A binder at this site on EthD, the ethyl tert-butyl ether degradation protein from Sphingobium, faces a mixed chemical problem. A helix and a neighbouring loop present greasy side chains among charged groups and polar backbone, and covering a polar group costs energy unless something replaces its water. Every structure and outcome here is a computed prediction, with no experiment behind it.

Target sequence: MKEYVYVVHTRPLPGREDDFNKWYSDEHLADVVALPGFVAAQRYRIADPADPKSPERIYLSTYTMRTDDPQAALDHMHKLVASGEMHVTDAVEVSDAVAHLYEVITPVVTAD

Starting nanobody: QVQLQESGGGLVQAGGSLRLSCTVSGRTPNPFYKGWFRQAAGKGREFVAAMLVLYDSTYHTDSVKGRFTISKDSAKNTMYLQMNSLKPEDTAVYYCAHALRNGNALDPDLYDNWGQGTQVTVSS

Residues are numbered sequentially along each chain, without an antibody numbering scheme. At the start, the binder's CDR2 lies against the target helix around H78 and reaches V94 in the loop. CDR1 touches both helix and loop, while CDR3 forms hydrogen bonds to the backbone of target A82 and V88.

## A charge in CDR2

Is the L52D mutant predicted to be less sticky toward the target? Yes, much less. Binder L52 rests against target H78, and with aspartate there the nanobody has no reliable placement. Trading a greasy contact for a charge may be costly in this setting. The starting design stays.

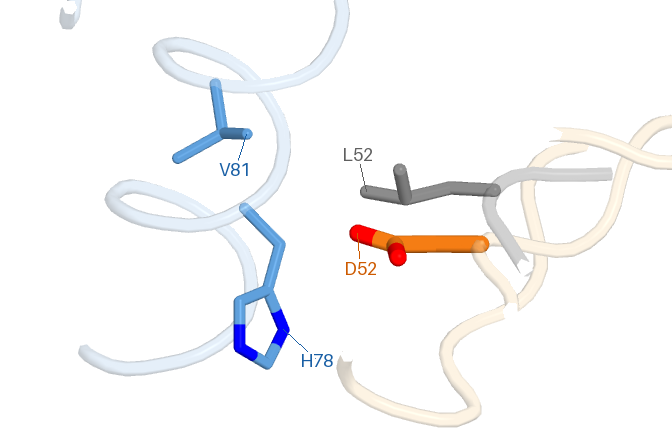
L52D is shown near target H78 and V81, with the old side chain gray, the new one orange and target residues blue. The close-ups each come from a single predicted structure, whose polar contacts are dashed; some don't hold up in repeat predictions, and the text doesn't count them.

## A methyl group at 57

Should S57T be kept, judging by predicted binding? Yes, it brings a large boost. The CDR2 serine only grazes target H78, whereas threonine packs against it, plausibly through its extra methyl group. Over in CDR1, binder N30 gains contact with target L13 and hydrogen bonds to the backbone of V92 and V94, which suggests that the whole interface settles differently. This becomes the best design so far.

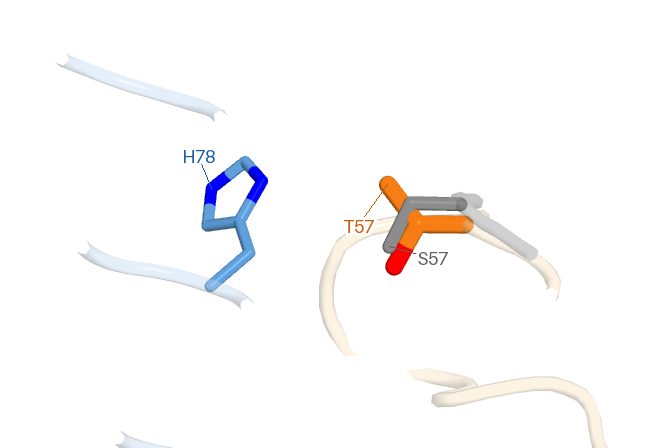
S57T is shown beside target H78.

## Across CDR1 and CDR2

Could N30S, L52W and Y55V together cost the binder some grip? Yes, the modelled grip loosens greatly, and no convincing complex emerges. Serine shortens the side chain that bonds to the target loop, tryptophan adds bulk where L52 now meets target V81, and valine removes a ring from H78 and V81. Any of these could be responsible, and none is kept.

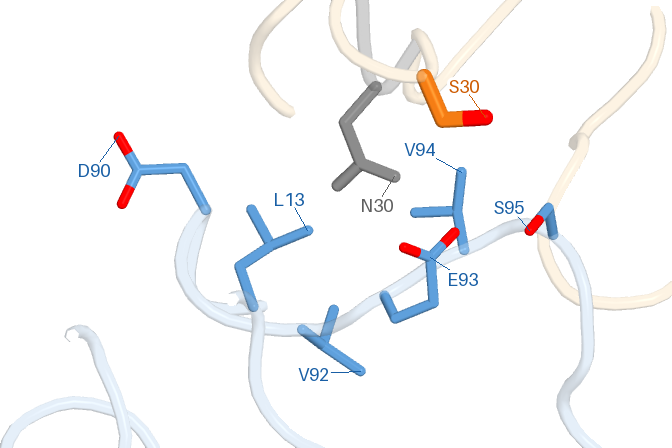
N30S, overlaid on the earlier pose, is shown with target L13, V92 and V94.

## Proline in CDR1

Does T28P gain or lose predicted affinity? Neither, it stays about the same. Position 28 makes no lasting target contact as threonine or proline, and CDR1 apparently tolerates the stiffer backbone. T28 stays.

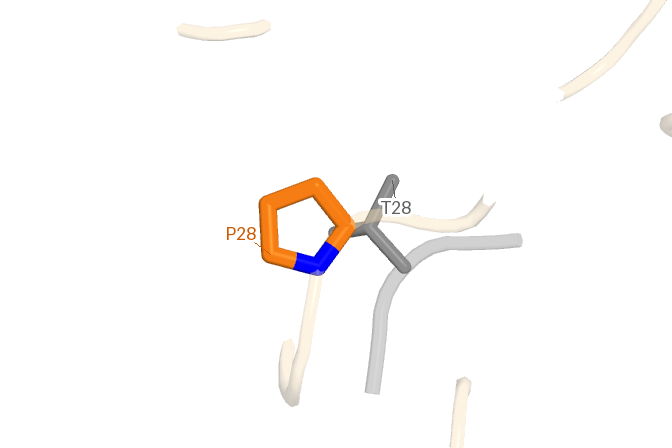
T28P is shown with no target residue close enough to draw.

## Aspartate alongside T57

With T57 in place, does L52D make a better, worse or equivalent binder? A far worse one, by prediction. The leucine lost here packs against target V81, a nonpolar partner that offers a carboxylate nothing, and the mutant's position on the target is uncertain. L52 stays.

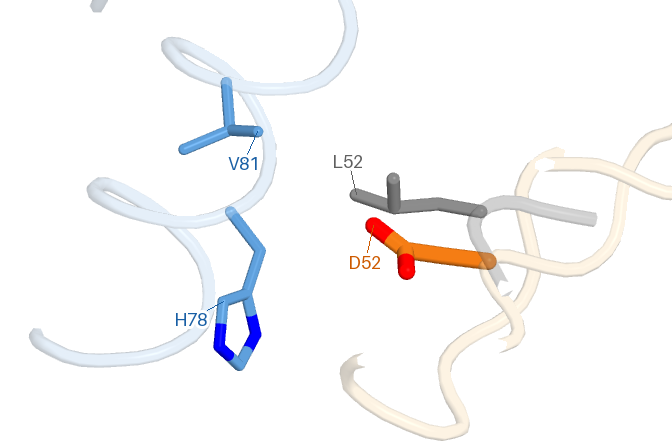
L52D is shown near target H78 and V81.

## A ring in CDR3

Does G103W favour or disfavour modelled binding? It strongly disfavours it, leaving no dependable pose. Binder G103 skims target residues V81 to G84. There may be no room for a side chain, or CDR3 may need a backbone shape that glycine adopts most easily. Glycine stays.

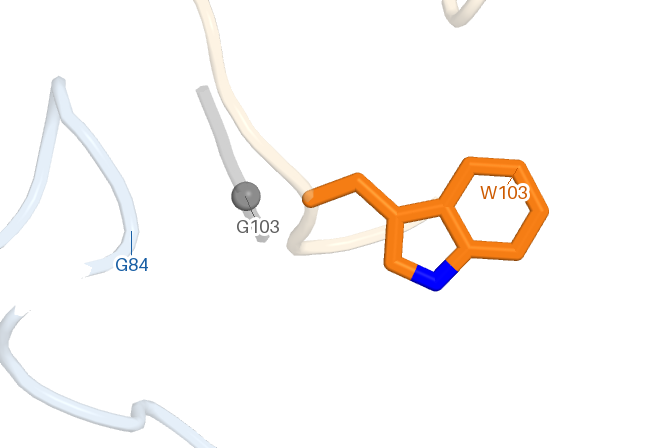
G103W is shown beside target G84.

## The hydroxyl at 55

Is Y55F expected to make the binder less sticky? No, it is about equally sticky. Both CDR2 rings lie against target H78 and V81, so the ring seems to supply the contact, with little help from the hydroxyl. The best design so far keeps tyrosine.

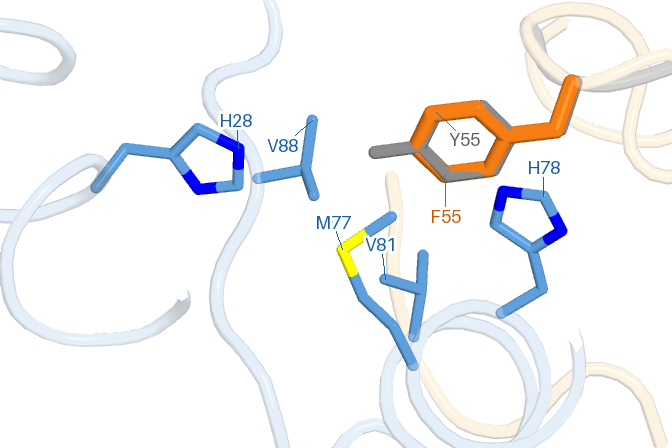
Y55F is shown with target residues including M77, H78 and V81.

## One substitution in each CDR

Should N30S, Y59H and A105G go forward? No, together they badly undermine predicted binding, and the complex is poorly defined. All three sites supply hydrogen bonds: N30 to the backbone of target V92 and V94, Y59 to that of H78, and A105 to that of A82. Shorter side chains might miss their partners, and glycine might loosen CDR3, but the effects cannot be separated.

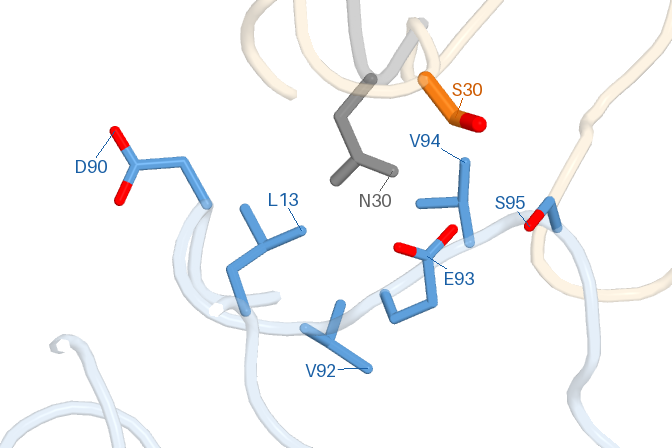
N30S, superimposed on the earlier pose, is shown near target L13, V92 and V94.

## Polar side chains at 30, 54 and 103

Could N30S, L54Q and G103R weaken the grip? Yes, the computed grip is far weaker, with no trustworthy placement. Besides shortening N30, the set puts a polar amide where binder L54 covers target V92 and V94, and a long charged chain close to the end of the helix. Each is a plausible liability, and all are dropped.

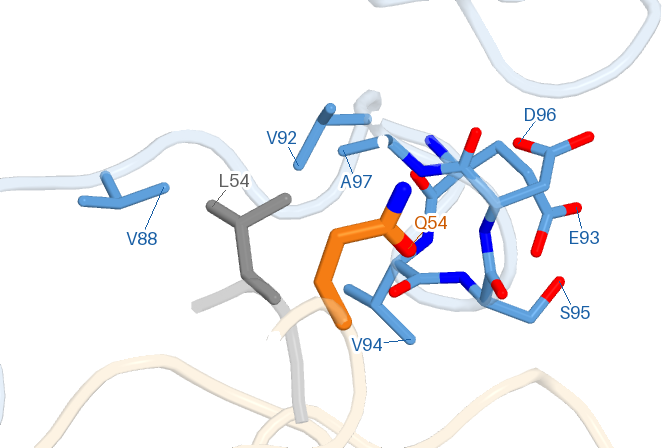
L54Q, laid onto the earlier pose, is shown with target V88, V92 and V94.

## Positions 54, 100 and 103

Does combining L54Q, L100R and G103S gain or lose affinity? It loses a great deal in the prediction, which settles on no clear pose. Binder L100 only brushes target D90. Arginine could in principle pair with that acid, but any benefit fails to offset the rest of the change, which again replaces L54 and G103. None is kept.

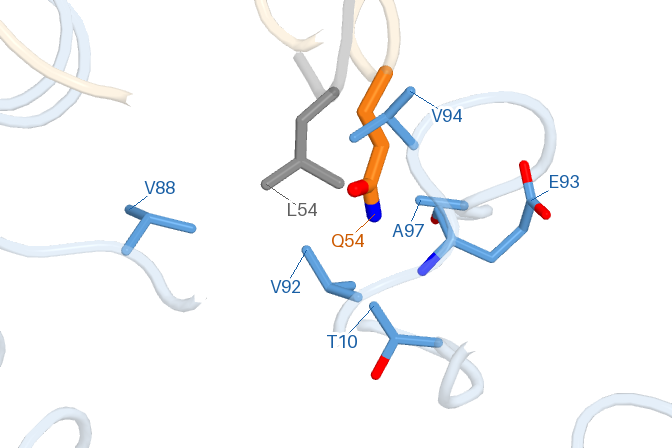
L54Q, placed on the earlier pose, is shown with target V92, V94 and A97.

## Reshaping CDR2

Do V53L, L54P and Y59F give a better, worse or equivalent binder? The predicted binder is far worse and cannot be placed with confidence. Binder V53 and L54 both touch target V94, and added length or a proline could disturb that fit. Phenylalanine also lacks the hydroxyl with which Y59 presumably bonds to the H78 backbone. The cause is unresolved, and the set is discarded.

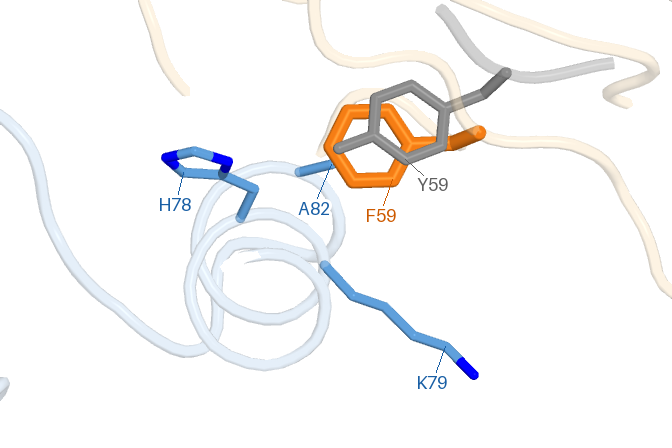
Y59F is shown with target H78, K79 and A82.

## Positions 52, 105 and 109

Do L52D, A105I and D109G together favour or disfavour binding? They favour it in the prediction. Binder I105 keeps the backbone hydrogen bond to target A82 and adds packing there, while Y33 loses its packing on A82. Binder N102 gains contact with V81, which D52 only grazes, and position 109 has no steady contact before or after.

Isoleucine's larger greasy surface may help, but no mutant isolates it. The contacts do not explain why L52D, so damaging alone, is tolerated in this company. All three substitutions enter the best design so far.

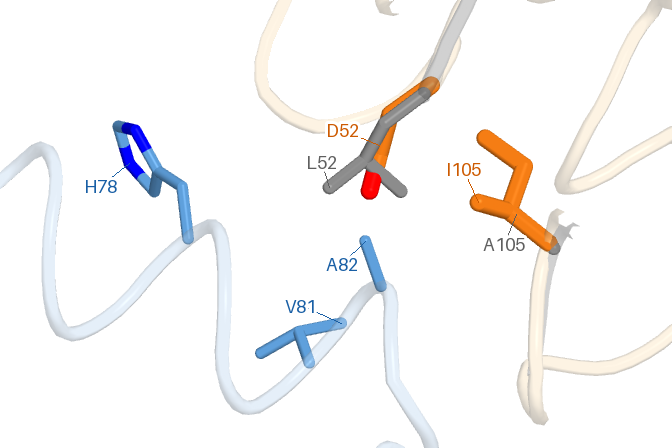
A105I and L52D are shown with target H78, V81 and A82.

## A ring at 54

Does L54Y make the binder less sticky in the model? Yes, far less, with no reliable complex. Leucine fits against target V92 and V94, and tyrosine is longer, flatter and polar at its tip. This patch probably prefers a compact, branched nonpolar partner. L54 stays.

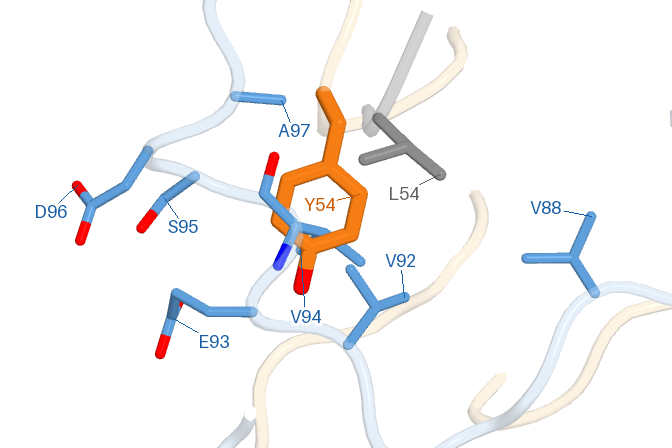
L54Y, overlaid on the earlier pose, is shown near target V92 and V94.

## Rings at 32, 55 and 57

Should F32W, Y55H and T57H be kept? No, predicted binding falls sharply and the pose is uncertain. Binder F32 sits among target V81, V88 and V94, where tryptophan may be too large. The histidines replace two side chains that pack against target H78. No single substitution can be blamed.

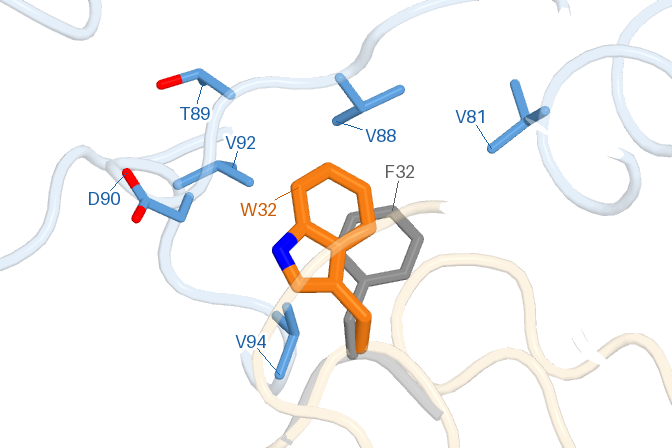
F32W, superimposed on the earlier pose, is shown with target V81, V88 and V94.

## Tyrosine at the edge

Could L100Y cost some grip? Yes, the modelled grip loosens. Either CDR3 side chain makes only glancing contact with target D90, so the local contacts explain little. However, binder N30 leaves L13 and the backbone of V92 and V94 to touch and hydrogen bond with S95, apparently a poorer arrangement. L100 stays.

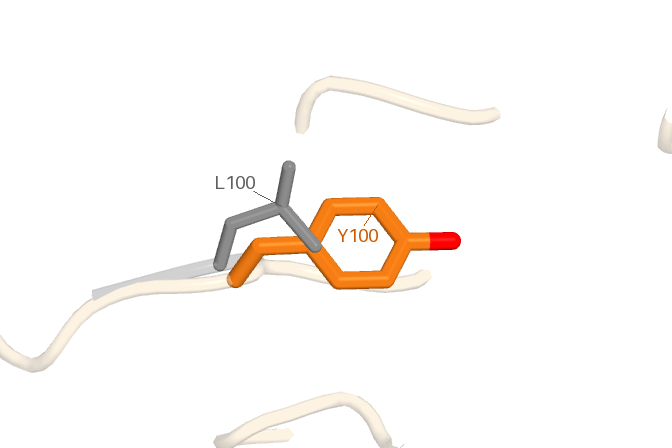
L100Y is shown with no target residue near enough to draw.

## Lysine in CDR1

Does N30K gain or lose predicted affinity? It loses heavily. Asparagine's short amide can both donate and accept hydrogen bonds, which suits the backbone of target V92 and V94. Lysine gives up those bonds and the packing on L13 and V94, and simply rests against S95. Binder T57 also loses H78, and G103 loses a backbone hydrogen bond to target G84, suggesting that N30 steadies the wider interface. Asparagine stays.

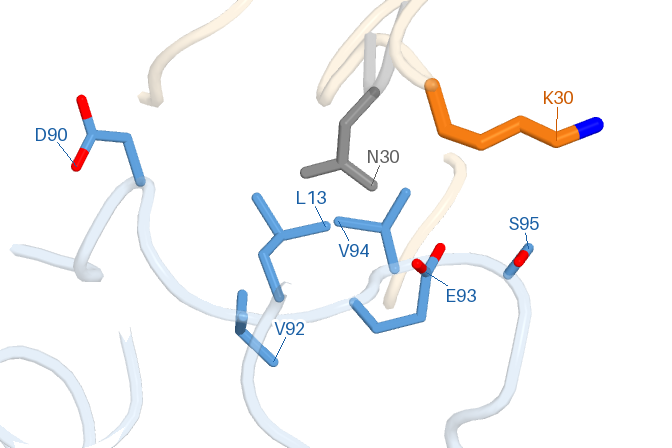
N30K is shown with target L13, V92, V94 and S95.

## Positions 57, 100 and 103

Do T57S, L100W and G103S make a better, worse or equivalent binder? A far worse one is predicted, without a credible pose. The set removes the methyl group from the residue against target H78, adds bulk near D90, and replaces the glycine bonded to G84. Earlier single substitutions make each position suspect, and none of these is kept.

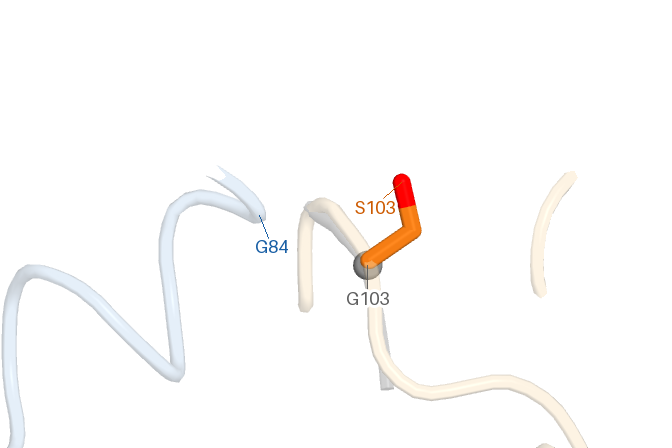
G103S, laid onto the earlier pose, is shown beside target G84.

## What the predictions favor

The best design overall carries L52D, S57T, A105I and D109G. It has a confidently modelled interface and is predicted to bind far better than the start.

Final nanobody: QVQLQESGGGLVQAGGSLRLSCTVSGRTPNPFYKGWFRQAAGKGREFVAAMDVLYDTTYHTDSVKGRFTISKDSAKNTMYLQMNSLKPEDTAVYYCAHALRNGNILDPGLYDNWGQGTQVTVSS

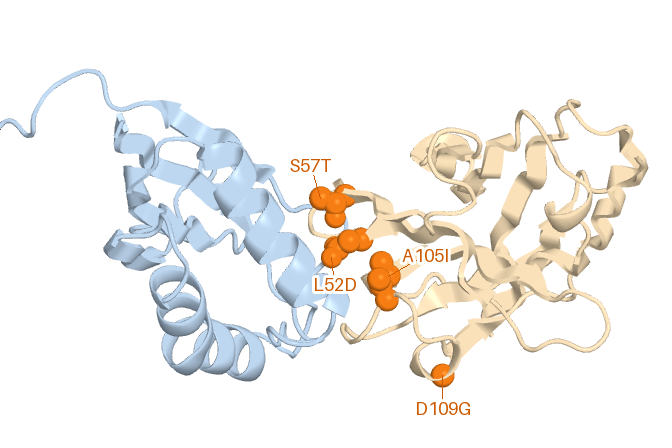
The final complex is shown with the target pale blue, the binder pale orange and the side chains that differ from the start as orange spheres.

Along the target helix, the predictions favor close packing: threonine at binder position 57 against H78, and tyrosine or phenylalanine at 55 against H78 and V81. Isoleucine at 105 covers A82, although its benefit is seen only together with D52 and G109. On the target loop they favor leucine at 54 against V92 and V94, with F32 and V53 adding nonpolar contacts that are never tested singly.

The target's backbone matters too. The model favors asparagine at 30 for V92 and V94, and glycine at 103 beside G84. Binder Y33, Y59 and N102 supply further hydrogen bonds, to the backbone of H78, V81, M86 and V88 between them.

The predictions argue against lysine at 30, tyrosine at 54 or 100, tryptophan at 103, and aspartate at 52 on its own. That last case shows why a substitution needs to be judged in the sequence that will carry it.